# Mutational analysis of a minibinder against a DUF2383 domain-containing protein

The target is a DUF2383 domain-containing protein from Streptomycetaceae, or possibly one domain of it: MLDNTNLRDLIRRWRATPESTAALFGEASDAIRATAATKERVLYPAVREADPSRAGLVDSVIAQNRRIEGFLSVAERLGPHGIGFQDEAQEAAAATDGLLVHERRDILPALDRLSPEERERLDDDYRTAWVDVSTKLAATRATRDPRGNTGTPGTADASH

The starting design is a 67-residue minibinder: SLTAREYIAMVKEEVRKGIQKQVEKYIKDNPGASKKEIKKFEKNVKETAGSLEKFPLKQYLEAVARE

Modelled complex:
Amino acid sequence: MLDNTNLRDLIRRWRATPESTAALFGEASDAIRATAATKERVLYPAVREADPSRAGLVDSVIAQNRRIEGFLSVAERLGPHGIGFQDEAQEAAAATDGLLVHERRDILPALDRLSPEERERLDDDYRTAWVDVSTKLAATRATRDPRGNTGTPGTADASH
Amino acid sequence: SLTAREYIAMVKEEVRKGIQKQVEKYIKDNPGASKKEIKKFEKNVKETAGSLEKFPLKQYLEAVARE
Repeated sequence: MLDNTNLRDLIRRWRATPESTAALFGEASDAIRATAATKERVLYPAVREADPSRAGLVDSVIAQNRRIEGFLSVAERLGPHGIGFQDEAQEAAAATDGLLVHERRDILPALDRLSPEERERLDDDYRTAWVDVSTKLAATRATRDPRGNTGTPGTADASH
Repeated sequence: SLTAREYIAMVKEEVRKGIQKQVEKYIKDNPGASKKEIKKFEKNVKETAGSLEKFPLKQYLEAVARE
């Protein structure tokens, strides 16, 4: 249970060896993307509102999300056996670890300013957004790869 | 309020409902899809969404605090 609810533990397993980096890339990439989208929709706006002095720190974390997604996109394009895949995937993993430290230190303390009622509303909003983001991401992946392959679509440009 | 187990159970049920909504949308968008294609789509969505159901805010904050 906790392993399924812990992004940190997933990233630790993912980056442990070259074999796990390749095997877990899809799962790790999906978890990182869904979590980032949910935080950006719900968590970070709540942090800005609760403590406007942290707006610059929130901007920094959002920029880091874009960098992480860049590494993931390159790794996805190369594929798990492509030259350079390991470097890009490991960059994404390291940057995500750094983001989680940054959030714990600089972002999440703003939540202490919320009343119990505001915190409960935030938790509800985050859960709702997370379900929406994750199920839509899963549907998009299933539509782009209807054969059930877990790899990155190498030639999806036919849709243009 | 809710225990950790009750919260996780609630999240899992909401994900199941979200998957159902996506399957219904797929059927509506693909009226010619066979039952086999629909079942494969549902299996793929469940597999991906199942790997993602672990990060509601409450569990995320607990995991970050442990590190």

The site is mostly helical. The binder's first helix lies along the target from R127 to A139. Its second helix runs from target A142 and A138, past S134 and W130, to a patch that includes N6, L7, L10 and A31. All structures and effects on binding described here are computed rather than measured.

## Round 1: A49Q and L57D

With A49Q and L57D, both in the second helix, the design ranks far below the start. Binder A49 originally grazes target A138, while L57 has no stable partner. The variant cannot be placed reliably, so contacts cannot show which mutation is responsible.

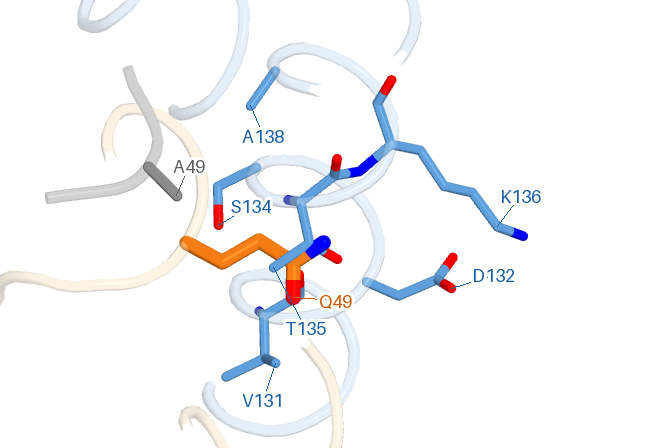
A49Q laid onto the earlier pose, with the old side chain gray, the new one orange and target residues, including S134, T135 and A138, blue. Only one of the repeated predictions is pictured each time, with dashes for its possible hydrogen bonds; the description keeps to bonds found in a majority of the models.

## Round 2: K40W and A49I

K40W with A49I ranks about level with the start and is not retained. Both second-helix positions make firmer contact: W40 rests on target R147, and I49 on S134, T135 and A138. Added contact evidently does not guarantee a better design.

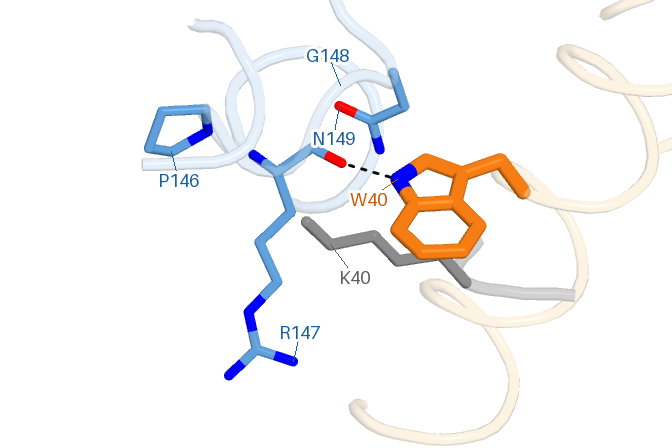
K40W beside target P146, R147, G148 and N149.

## Round 3: E14Y and L52W

Combining E14Y and L52W is predicted to diminish binding sharply. In the starting design, binder E14 forms a salt bridge from the first helix to target R127, and binder L52 sits against target D30, A31 and S134. Tyrosine removes the charge and tryptophan may be too bulky, but without a dependable model of this complex, both explanations are conjecture.

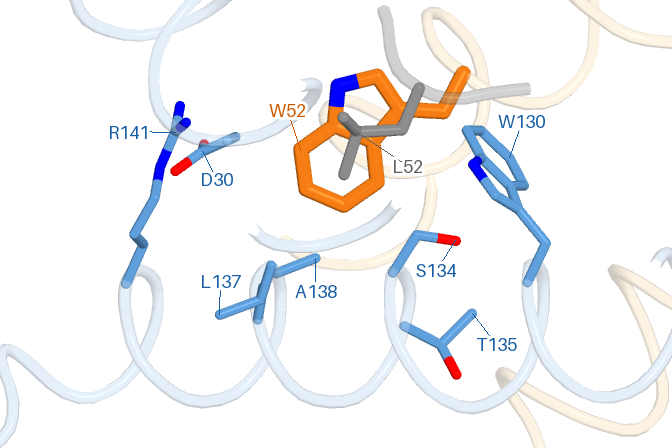
L52W among target residues including D30, W130, S134 and L137.

## Round 4: I19D and K40Y

The I19D and K40Y variant greatly underperforms the start in silico. Beforehand, binder I19 brushes target T135 and binder K40 skims the target's P146–G148 loop; afterwards, the binding mode is uncertain. Since position 40 accepts tryptophan in round 2, suspicion falls on D19, a charged residue that is poor at forming helices.

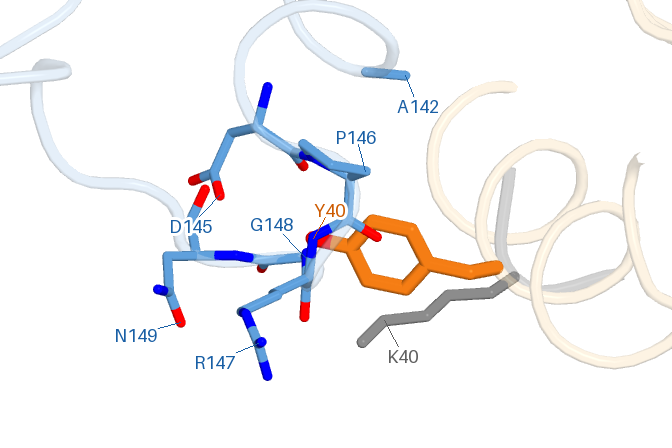
K40Y laid onto the earlier pose, near target P146, R147 and G148.

## Round 5: F41L and L57F

F41L together with L57F is computed to be strongly unfavorable, leaving the start as the running best. Binder F41 normally covers target A139 and A142, and the variant finds no convincing placement. Both pairs that alter L57 fare badly, which could reflect a structural role, although neither isolates it.

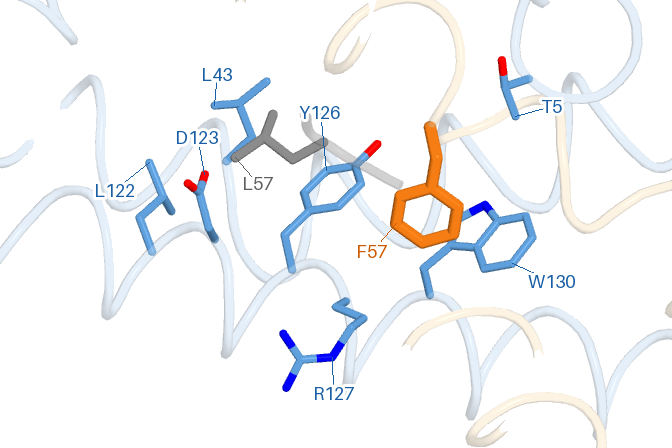
L57F laid onto the earlier pose, near target Y126, R127 and W130.

## Round 6: V15F and V64Q

The V15F and V64Q variant greatly outperforms the start in silico. In the first helix, V15 meets only target V131, whereas F15 spreads across W130, V131, S134 and T135. Binder position 64 makes no lasting contact in either form, so the ring's broader coverage is the likelier cause. Both mutations are carried forward in the new running best.

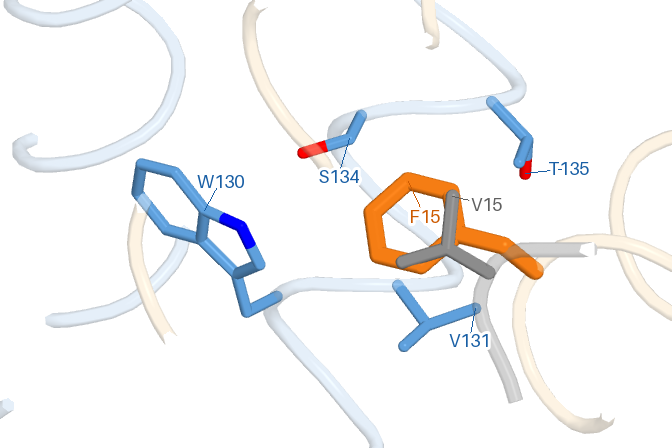
V15F against target W130, V131, S134 and T135.

## Round 7: Q59P and L61Y

Adding Q59P and L61Y, late in the second helix, leaves the ranking essentially unchanged, and neither is kept. Position 59 trades a hydrogen bond to target D3 for simple packing, while position 61 stays off the interface. Contacts gained elsewhere, from binder V11 to target R127 and binder K54 to target E27, may compensate.

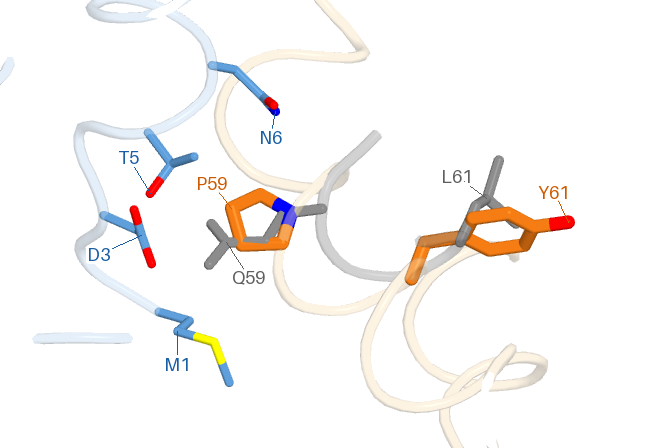
Q59P and L61Y with target M1, D3, T5 and N6.

## Round 8: F15L and F55P

F15L with F55P ranks worse than the running best. Binder L15 retains only target V131. Binder F55 lies against target N6, L7, L10, A31 and W130, with a backbone hydrogen bond to N6, but P55 merely grazes Y126 and W130. The binder shifts, and its L52 and P56 lose target W130. Removing either ring could explain the decline, as could helix distortion by proline.

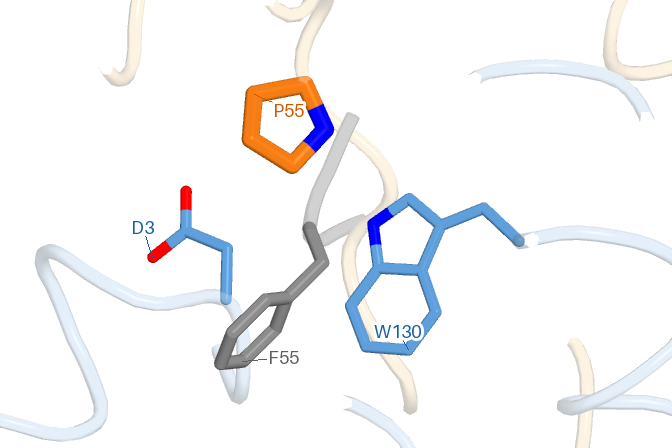
F55P near target D3 and W130, with the old binder laid onto the new pose.

## Round 9: K40H and L52I

Together, K40H and L52I are predicted to diminish binding. Position 40 remains marginal, beside target G148. Binder I52 keeps target D30 and S134 and gains A34, but gives up A31 and both its packing and backbone hydrogen bond with W130. The binder moves, and its F55 loses the hydrogen bond to target N6. Isoleucine branches closer to the backbone than leucine does, which may fit this spot less well.

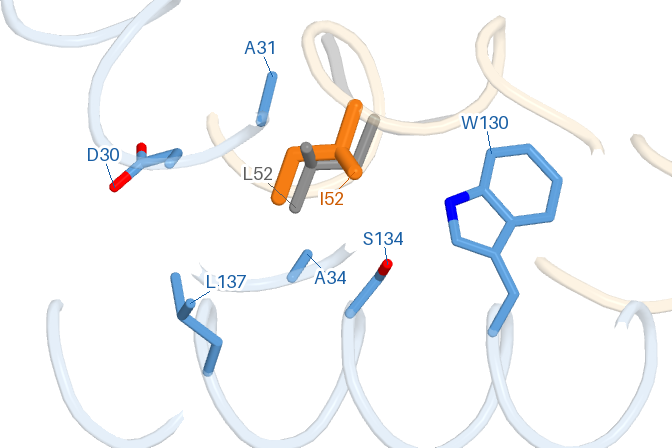
L52I among target D30, A31, A34, W130, S134 and L137.

## Round 10: A49E

On its own, A49E ranks lower than the running best. Like alanine, the glutamate only brushes target A138, and binder F41 even gains target T143, so contacts do not explain the result. One possibility is that an unpaired charge is costly so close to the target helix.

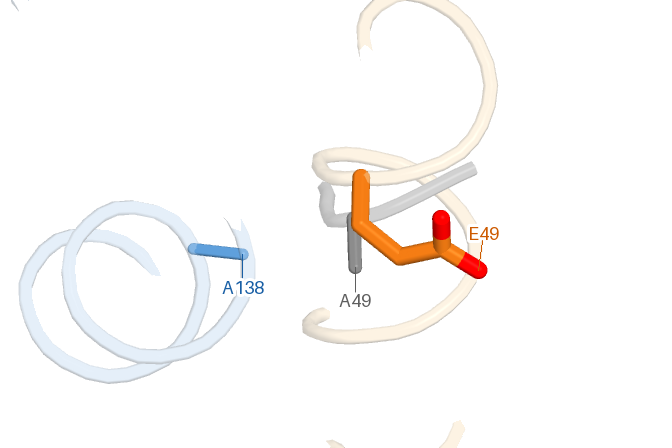
A49E beside target A138.

## Round 11: P56H

The single mutation P56H is predicted to boost binding and joins the running best. Histidine preserves contact with target M1 and W130 and also reaches R127. Elsewhere, binder V11 meets target R127, and binder R66 forms a salt bridge with target D3. The benefit may come from the longer reach, from relieving the second helix of a proline, or from both.

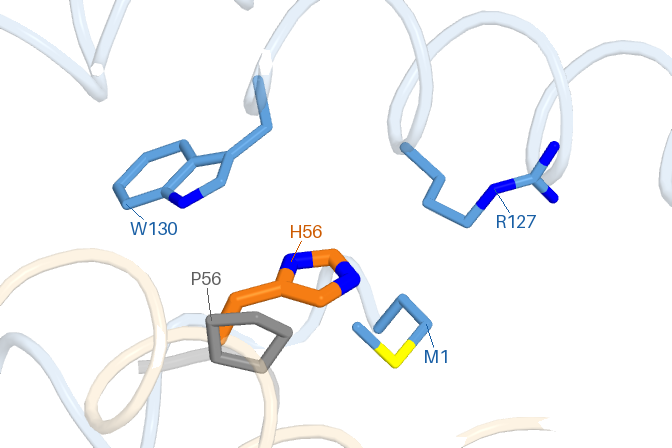
P56H with target M1, R127 and W130.

## Round 12: K40L and F55M

K40L and F55M are computed to be roughly neutral as a pair and are not adopted. Binder L40 releases target R147 and only skims P146. Binder M55 keeps most of the ring's partners but loses target L10 and the hydrogen bond to N6, which now bonds to binder E62. A flexible hydrophobic side chain thus appears adequate at position 55.

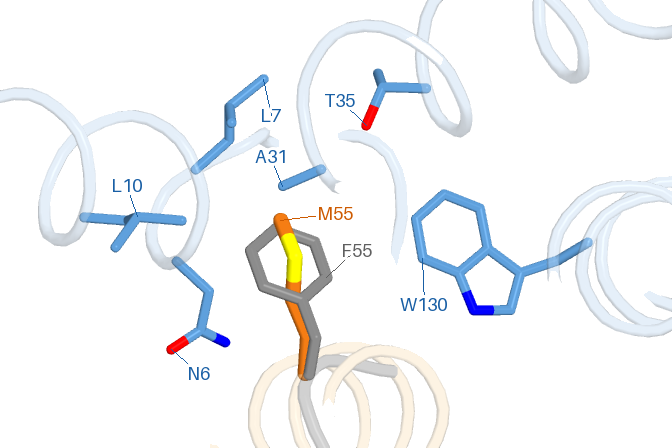
F55M among target N6, L7, L10, A31, T35 and W130.

## Round 13: Y7D and Q59Y

With Y7D and Q59Y, the design underperforms the running best in silico. In the first helix, D7 loses the tyrosine's contact with target R127. Binder Y59 still hydrogen-bonds to the backbone of target M1 but leaves N6. Binder H56 and R66 also part from target R127 and D3, respectively. Reduced packing around R127 is a plausible cause, although the two mutations cannot be separated.

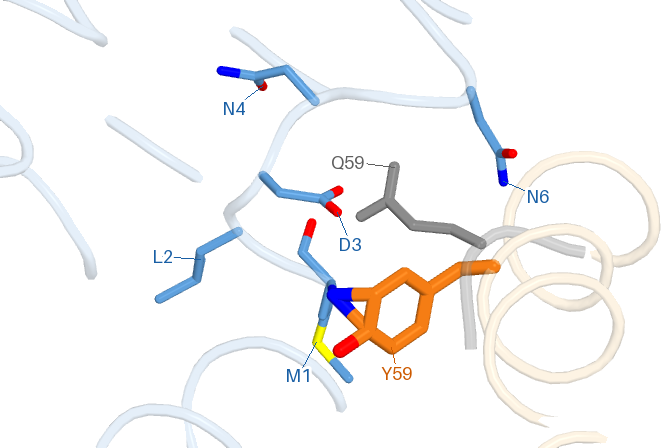
Q59Y beside target M1, L2, D3, N4 and N6.

## Round 14: K36Q

K36Q makes no appreciable difference to the ranking and is set aside. Neither side chain at this second-helix position engages the target consistently, which fits the outcome.

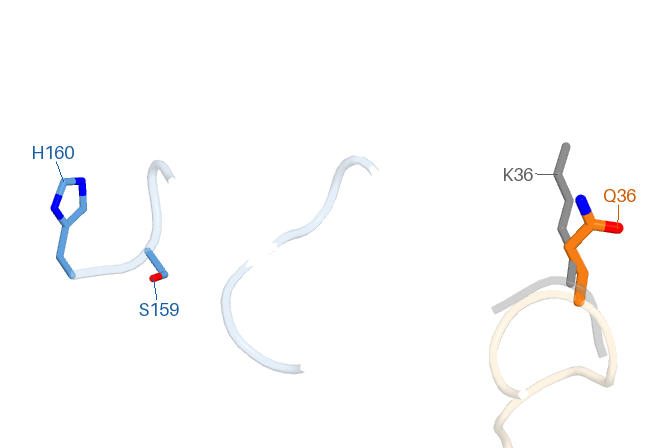
K36Q with target S159 and H160.

## Round 15: E14D and N44Q

The E14D and N44Q variant ranks alongside the running best without replacing it. Although shorter, binder D14 maintains the salt bridge to target R127 and the contact with V131. Binder position 44 moves from target A142 to P146, hydrogen-bonding to its backbone, in what seems an even exchange.

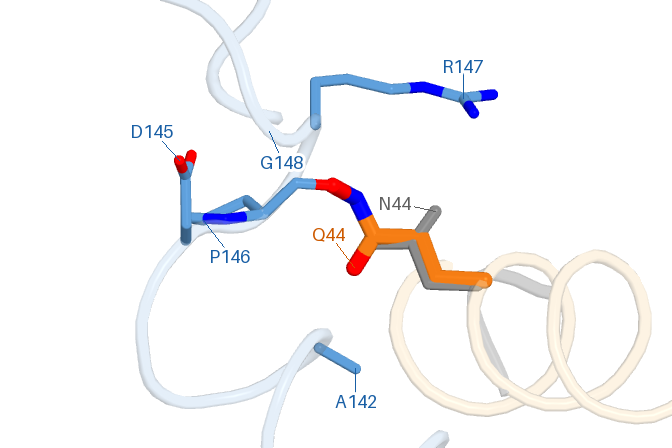
N44Q near target A142, D145, P146, R147 and G148.

## Round 16: K40R and F41M

K40R with F41M is predicted to leave binding much the same, so the running best stands. Binder R40 has no persistent contact with the target, and binder M41 holds target A139 but not A142. The lost contacts with target R147 and A142 appear to matter little.

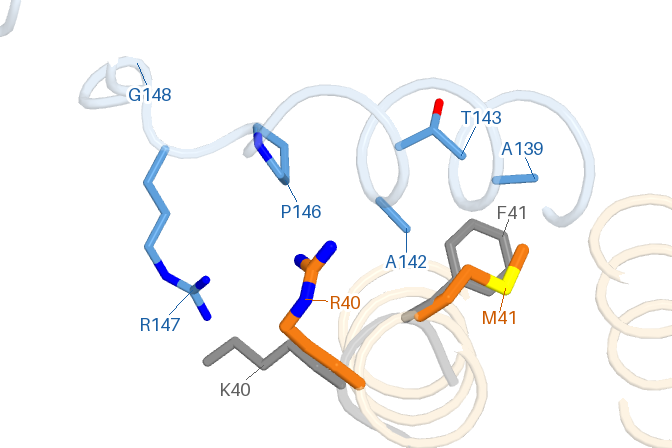
K40R and F41M near target residues including A139, A142 and R147.

## The resulting design: V15F, P56H and V64Q

The best design overall comes from round 11, ranks far above the start and has a confidently predicted interface: SLTAREYIAMVKEEFRKGIQKQVEKYIKDNPGASKKEIKKFEKNVKETAGSLEKFHLKQYLEAQARE

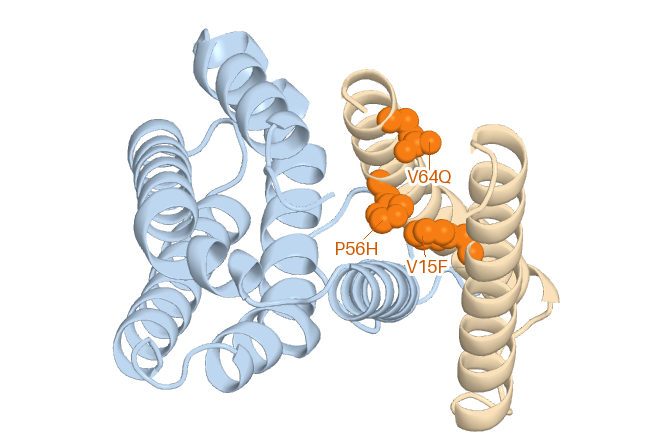
The whole complex, with the target pale blue, the binder pale orange and the side chains changed by V15F, P56H and V64Q as orange spheres.

## What the target wants from a binder

The predictions favor broad packing around target R127, W130, V131 and S134. On the binder's first helix, this means phenylalanine at 15, an acidic residue at 14 to pair with target R127, and Y7, M10 and V11 against that same arginine. On the second helix, they favor leucine at 52, histidine over proline at 56, and a large hydrophobic residue at 55, either phenylalanine or methionine, all touching target W130. Toward one end of the interface, binder Q22, V45, T48 and phenylalanine or methionine at 41 cover the surface around target A138 and A139. At the other, binder Q59, Y60 and R66 engage the target's N-terminus. Binder positions 36, 40 and 44 tolerate some variation without evident gain.

The clearest mutation to avoid is A49E, which is unfavorable alone. On the weaker evidence of paired mutations, the predictions also discourage aspartate at 7 or 19, loss of the charge at 14, a smaller residue at 15, tryptophan or isoleucine at 52, proline at 55, and replacement of L57.